A loop phenylalanine is the landmark of the site studied here, on the PpiC domain of the chaperone SurA from Ralstonia nicotianae. The binder is a 123-residue nanobody, numbered sequentially along its chain. Every structure and binding verdict here comes from computation, not from experiment.

Target sequence: VAQTQVRHILIKTGPTMSADDARRQLAGLRDRIVHGYDFGDAARRYSQDTSASAGGELGWVSPGQLVPEFEQAMGLLKPGEVSQPVQSQFGLHLIQVEG

Starting nanobody: QVQLQESGGGLVQAGGSLRLTCALSERISSIITLGWFRQPPGKEREFVASLLVSDGSTHYTDSVKGRFTISRDNAENTLYLQMNSLKTEDTAVYYCAAIADRPGRSPVVYAYWGQGTQVTVSS

This is the structural model for those sequences.
Amino acid sequence: VAQTQVRHILIKTGPTMSADDARRQLAGLRDRIVHGYDFGDAARRYSQDTSASAGGELGWVSPGQLVPEFEQAMGLLKPGEVSQPVQSQFGLHLIQVEG
Amino acid sequence: QVQLQESGGGLVQAGGSLRLTCALSERISSIITLGWFRQPPGKEREFVASLLVSDGSTHYTDSVKGRFTISRDNAENTLYLQMNSLKTEDTAVYYCAAIADRPGRSPVVYAYWGQGTQVTVSS
């Protein structure tokens, strides 16, 4: 079974954080990451997911293990590539495939 | 640990209906998301439907929209998948799965899975 090593950064949306604002924050953060800011450090500092303390690491995941919008976006990434902001029912994500 | 057990699978003719049931070991209120997945013969497991516990919102893969309905019964700690207008392409092992509010668990990963129930749709 093919597995993918993946990490992500989540900004949650809700009454105090609109989807548009979260998308803008992640777009800015993505720009910093592609120009040298470490993804793991960004996740520790800005991610609101429980994986934040581990640099956003979700580990190795199998097909059909993730929420569908995340898995679909992950499947379009090359190793090392960081996604554009991806919306889920929890908020906005940056996703990076590591292997 | 959240334990899940599916039931209700079986053999049905195309055009027929089945209702799958998933019993959970914990109250649904401790669960973030409930979902149904399926694994067709010789293919990878794929998403079918999900239900967000906080607001009851649902999501379906395109191939089942209008035919399948995900629902729950909080009092019975039970998740359902009503499958109508079944097609031979719906033949698969169906799994219920959950995302729970647990330390170290990400809300994008279904970490808890049932053992599966076989649905076979004959032409």

The nanobody's CDR3 runs from target D49 and T50 past target F90, then pairs backbone to backbone with target Q65 and V67. CDR1 and CDR2 approach target Q89, while the framework covers target P63, G64 and P68. Each mutant carries nanobody substitutions made on the incumbent, the best design so far, and is compared with it.

R105Q/Y110H replaces an arginine whose backbone hydrogen-bonds to target T50, and a tyrosine that pairs with the target Q65 backbone and rests against target L66 and V67. The mutant is predicted to bind far more weakly than the incumbent. No reliable pose emerges, and the effects of the two substitutions cannot be separated.

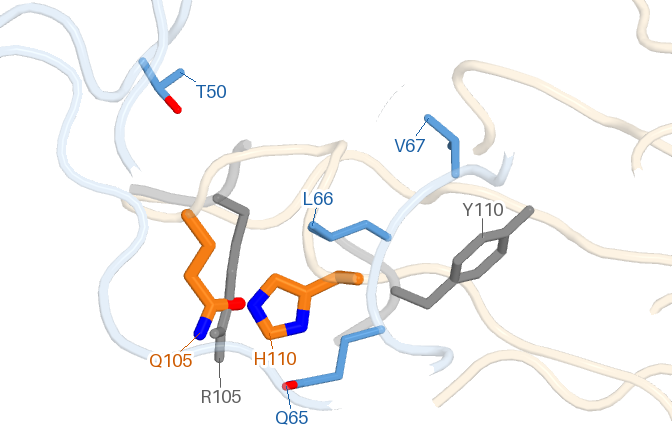
R105Q/Y110H near target T50, Q65, L66 and V67, with old side chains gray, new ones orange and target residues blue. Throughout, dashed lines are the polar contacts of just the one model drawn; the text counts only contacts that most of the models share.

V109I/Y110K changes the same tyrosine and its neighbor, which contacts target Q65 and L66. Predicted recognition is much poorer, and the nanobody cannot be placed with confidence. A flexible, charged lysine is probably a poor replacement for a ring lying on nonpolar residues.

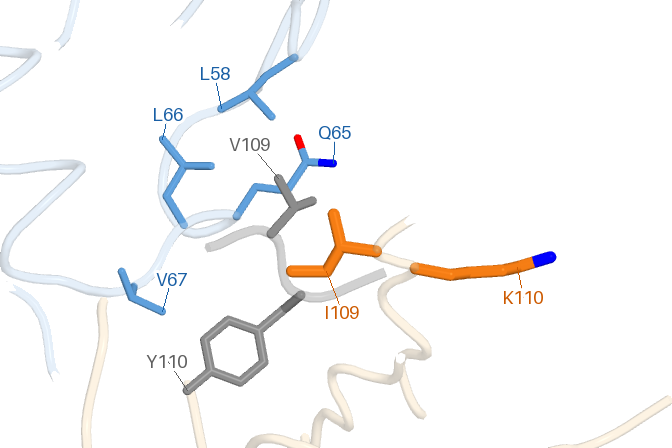
V109I/Y110K laid onto the incumbent's pose, near target L58, Q65, L66 and V67.

S106D/Y110Q replaces the tyrosine along with a serine that hydrogen-bonds to target D49. Modelled binding is greatly diminished, with no dependable pose. The new aspartate may repel target D49, and glutamine lacks the tyrosine's broad packing face.

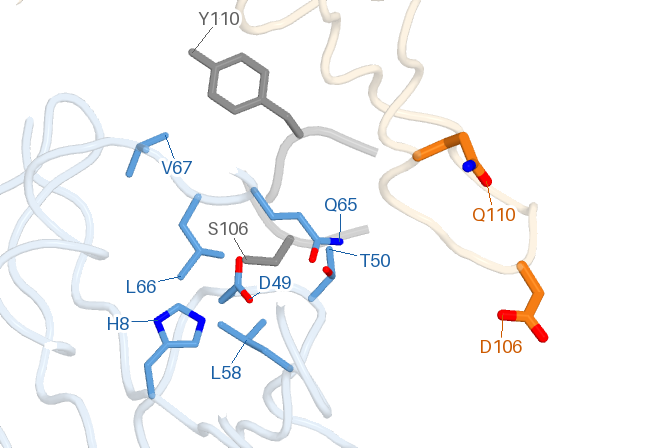
S106D/Y110Q laid onto the incumbent's pose, near target D49, T50, L66 and V67.

S106D/Y110R alters the same contacts with target D49 and Q65 to V67, now with arginine at position 110. The pair sharply weakens predicted binding and leaves the pose uncertain. Arginine's flat, charged tip apparently offers no rescue.

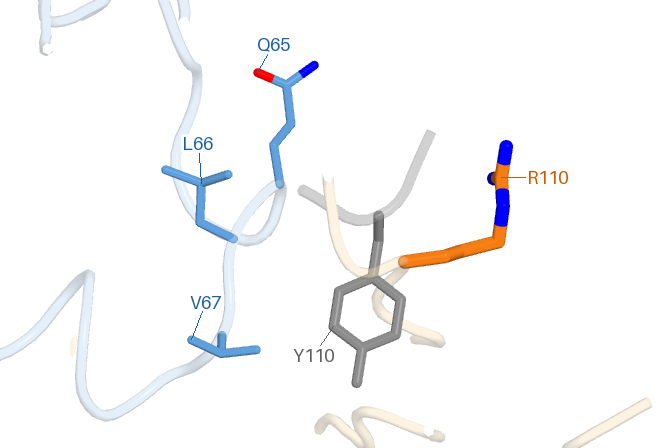
Y110R beside target Q65, L66 and V67.

L52Y/S106R changes a CDR2 leucine lying against target Q89 and the serine bonded to target D49. Predicted binding worsens, so the starting design remains the incumbent. Y52 still contacts target Q89, while R106 lies across target D49, T50 and L58 without the hydrogen bond, whose loss may explain the decline.

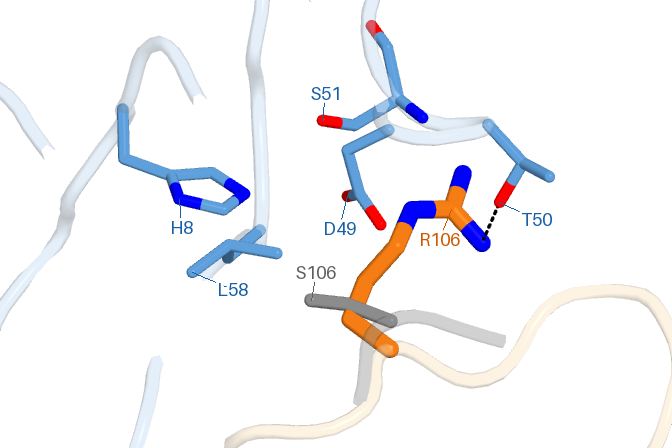
S106R among target H8, D49, T50 and L58.

T33L/L52S replaces two partners of target Q89, a hydrogen-bonding threonine and a packing leucine. It pushes predicted binding upward and becomes the incumbent. L33 now leans on target Q89, which S52 only grazes. Nonpolar packing from CDR1 may outweigh the lost bond, although neither substitution is tested alone.

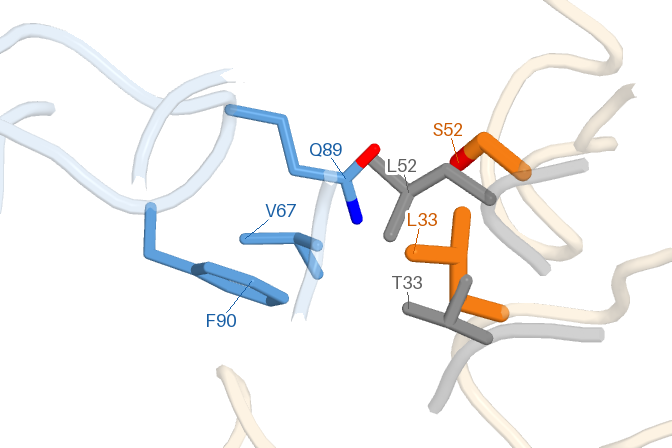
T33L/L52S near target V67, Q89 and F90.

S52L/I99T changes residues in marginal contact with target Q89 and V67, respectively. The mutant is predicted to bind more tightly, and both substitutions are carried forward. L52 only brushes target Q89, and T99 has no stable contact. The gain may be indirect, since L33 now reaches target F90 and V108 adds target H8 and F90.

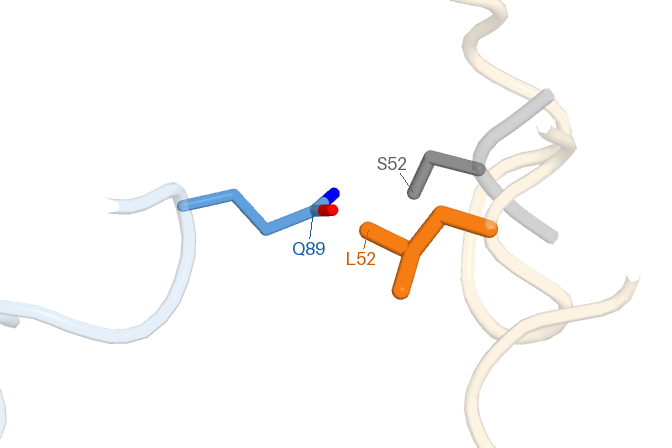
S52L beside target Q89.

V108T/Y110F removes the hydroxyl from the ring on target Q65 to V67, and changes a valine that pairs with the target V67 backbone amid target H8, L58, F70 and F90. Predicted recognition is much poorer. F110 keeps the tyrosine's contacts, but T108 retains only target F90, suggesting that a polar group is unwelcome in this largely nonpolar pocket. Elsewhere, L33 loses target Q89, binder S50 bonds to it, and binder H59 meets target E69.

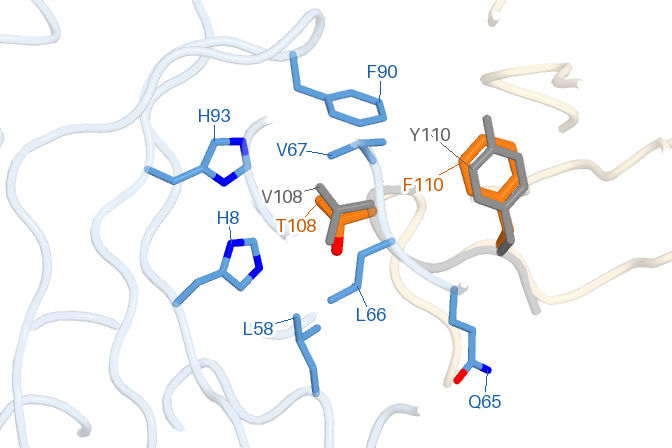
V108T/Y110F near target H8, L58, Q65, V67 and F90.

L33M/V108F changes the leucine on target Q89 and F90 and enlarges the pocket valine. Computed binding is greatly diminished, and no trustworthy pose results. A phenyl ring may be too bulky for the space between target H8, V67 and F70.

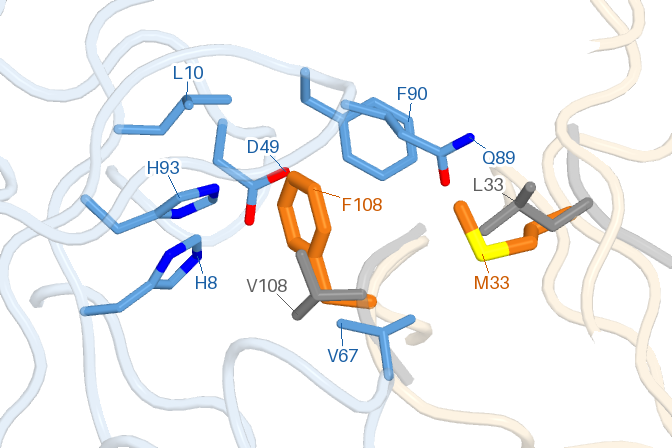
L33M/V108F near target H8, V67, Q89 and F90.

L52I/S106G alters the leucine skimming target Q89 and the serine bonded to target D49. The pair severely weakens predicted binding, leaving the placement unresolved. Glycine removes the hydroxyl and may loosen CDR3, though the isoleucine could also contribute.

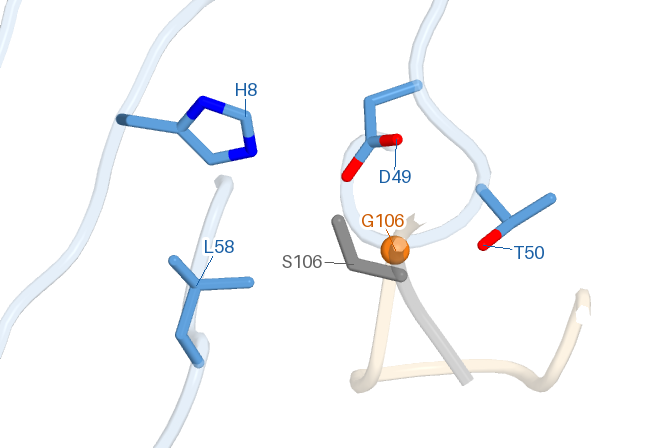
S106G near target H8, D49, T50 and L58.

T99I/P107I changes a threonine without a stable partner and a proline resting on target F90. Predicted binding improves, and this mutant becomes the incumbent. I107 keeps the target F90 contact and adds a backbone hydrogen bond to target D49, plausibly because isoleucine has the amide hydrogen that proline lacks. The restored I99 just reaches target V67, and V108 loses target F90.

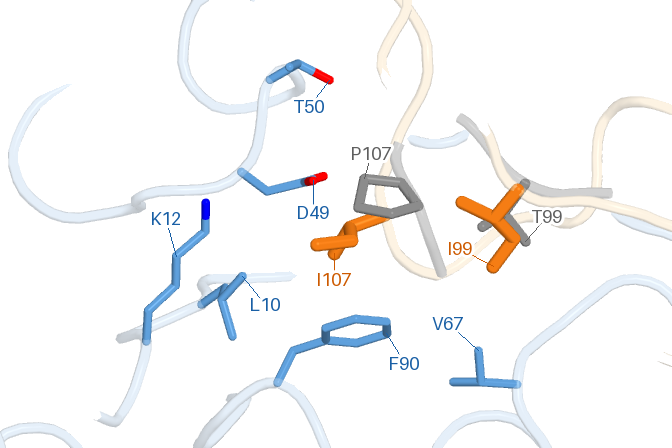
T99I/P107I near target K12, D49, V67 and F90.

L33Y/V108Y puts tyrosines in place of the leucine on target Q89 and F90 and the valine against target H8, V67 and F70. It pushes predicted binding steeply downward, with no credible pose. As with phenylalanine, crowding at position 108 is a likely cause.

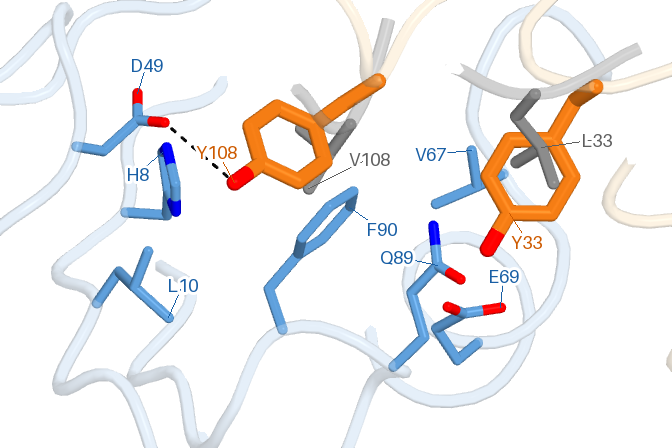
L33Y/V108Y near target H8, V67, Q89 and F90.

I99L/I107M replaces one isoleucine that grazes target V67 and another that engages target D49 and F90. The mutant is expected to bind more weakly. L99 remains peripheral, and M107 keeps both contacts while adding target K12. However, L33 loses target Q89 and V109 loses target L58, suggesting a poorer fit overall.

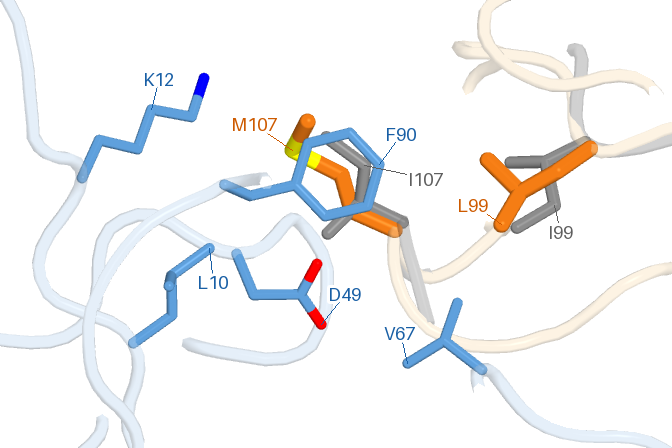
I99L/I107M near target K12, D49, V67 and F90.

I99L/Y110L changes the same peripheral isoleucine and the tyrosine lying along target Q65 to V67. Predicted recognition is far poorer than in the incumbent, and the pose is uncertain. Leucine is nonpolar but may not reproduce the flat face of the ring.

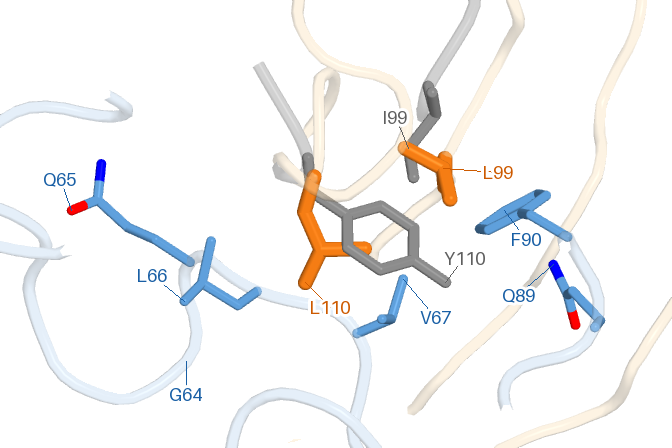
I99L/Y110L near target G64, Q65, L66 and V67.

I107E/V108I changes the isoleucine at target D49 and F90 and the adjacent pocket valine. Modelled binding is greatly diminished. E107 keeps the backbone bond and forms a salt bridge with target K12, but leaves target F90 and brings its charge close to target D49. Repulsion and lost packing may outweigh the bridge. I108 adds target L58 and F90, though its own effect is unknown.

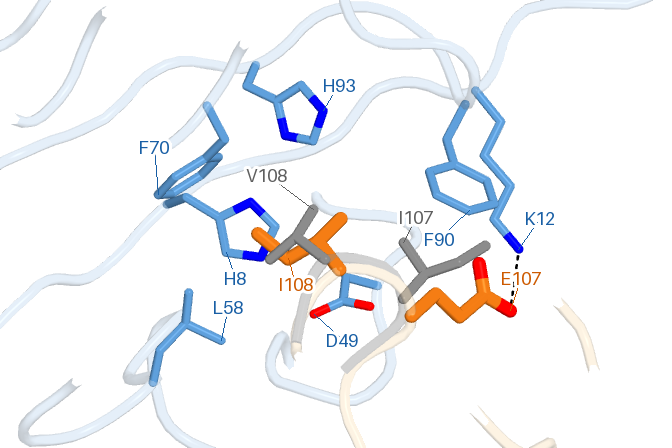
I107E/V108I near target H8, K12, D49, F70 and F90.

S106G/Y110A trims both the serine bonded to target D49 and the tyrosine covering target L66 and V67. The pair sharply weakens predicted binding and yields no reliable placement. Losing a hydrogen bond and a packing surface together probably loosens CDR3 at two points.

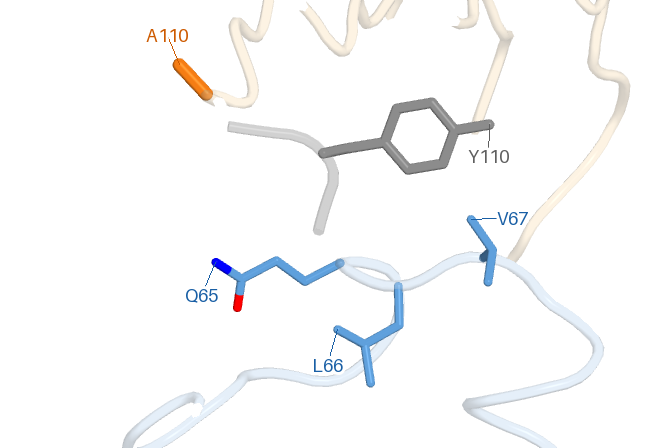
Y110A laid onto the incumbent's pose, beside target Q65, L66 and V67.

V108M/V109Q replaces the pocket valine and the neighboring valine on target L58, Q65 and L66. Computed binding worsens greatly. M108 keeps its backbone bond and reaches target F90 and H93, and I107 gains target L10. However, M108 no longer packs against target V67 and Q109 retains only target L66, so the longer side chains seem to fit less well than the compact valines.

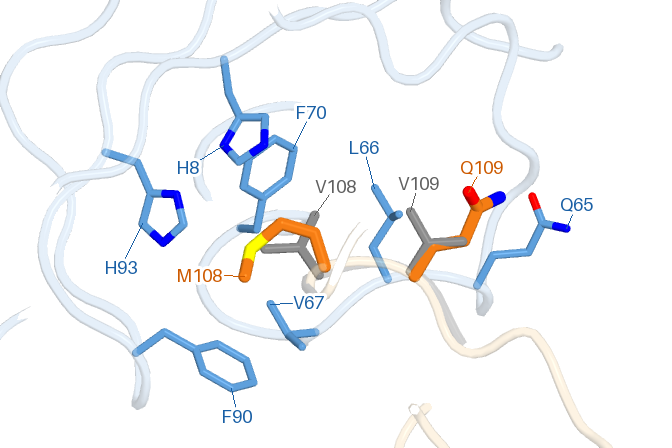
V108M/V109Q near target H8, L66, V67, F90 and H93.

L52Y/V109M changes the leucine skimming target Q89 and F90 and the valine on target L58, Q65 and L66. It pushes predicted binding far downward. Y52 only grazes target Q89, and M109 loses target Q65. L33 also leaves target Q89 and F90, and framework R45 loses its bond to target G64, suggesting that the added bulk shifts the nanobody.

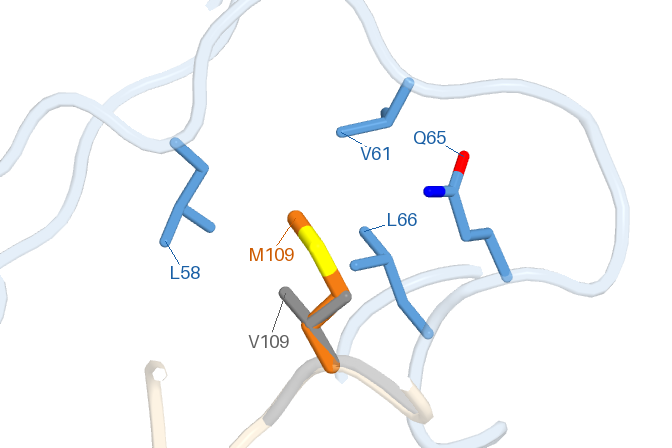
V109M near target L58, V61, Q65 and L66.

I107L/Y110R replaces the isoleucine at target D49 and F90 and the tyrosine along target Q65 to V67. The mutant is predicted to bind far more weakly, with no dependable pose. Loss of the tyrosine is the likelier cause, given the earlier mutants at position 110, but I107L is not tested alone.

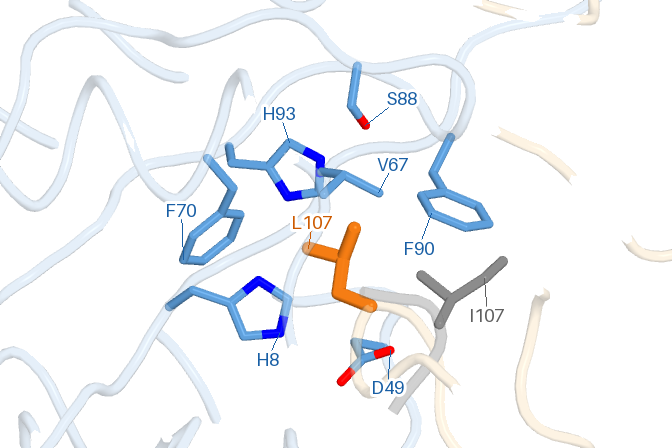
I107L near target H8, D49, F70 and F90.

The best design overall is the incumbent left by T99I/P107I. Because positions 52 and 99 have reverted, it differs from the start only by T33L/P107I. It is predicted to bind far better than the starting nanobody, and its interface is modelled with confidence.

Final nanobody: QVQLQESGGGLVQAGGSLRLTCALSERISSIILLGWFRQPPGKEREFVASLLVSDGSTHYTDSVKGRFTISRDNAENTLYLQMNSLKTEDTAVYYCAAIADRPGRSIVVYAYWGQGTQVTVSS

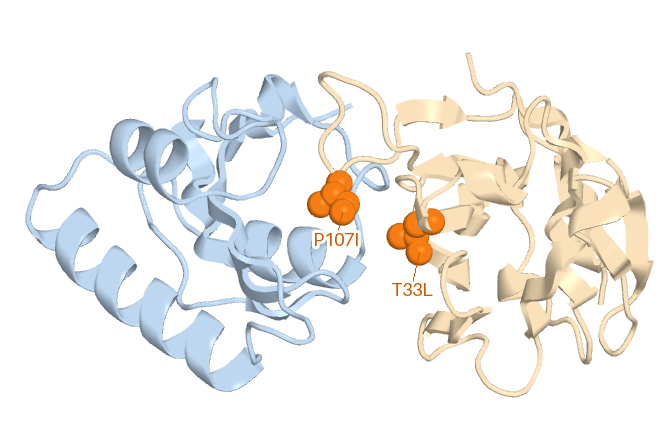
The final complex, with the target pale blue, the nanobody pale orange and the T33L/P107I side chains as orange spheres.

The predictions favor a binder whose CDR3 positions 105 to 110 carry the interface, with backbone hydrogen bonds to target T50, D49, V67 and Q65. Along this stretch they favor serine at 106 to bond with target D49, isoleucine at 107 to cover target F90 while offering a backbone amide, and compact valines at 108 and 109. Position 110 is best served by tyrosine over target L66 and V67, although phenylalanine keeps the same contacts. Outside CDR3, leucine at 33 packs against target Q89 and F90, I32 adds to the cover of target F90, and framework F37, E44, R45 and F47 hold target P63, G64 and P68.

Because every mutant carries two substitutions, preferences at single positions remain inferences. With that limit, the predictions argue against acidic residues near target D49, loss of the serine at 106, larger or polar side chains at 108 and 109, and removal of the six-membered aromatic ring at 110.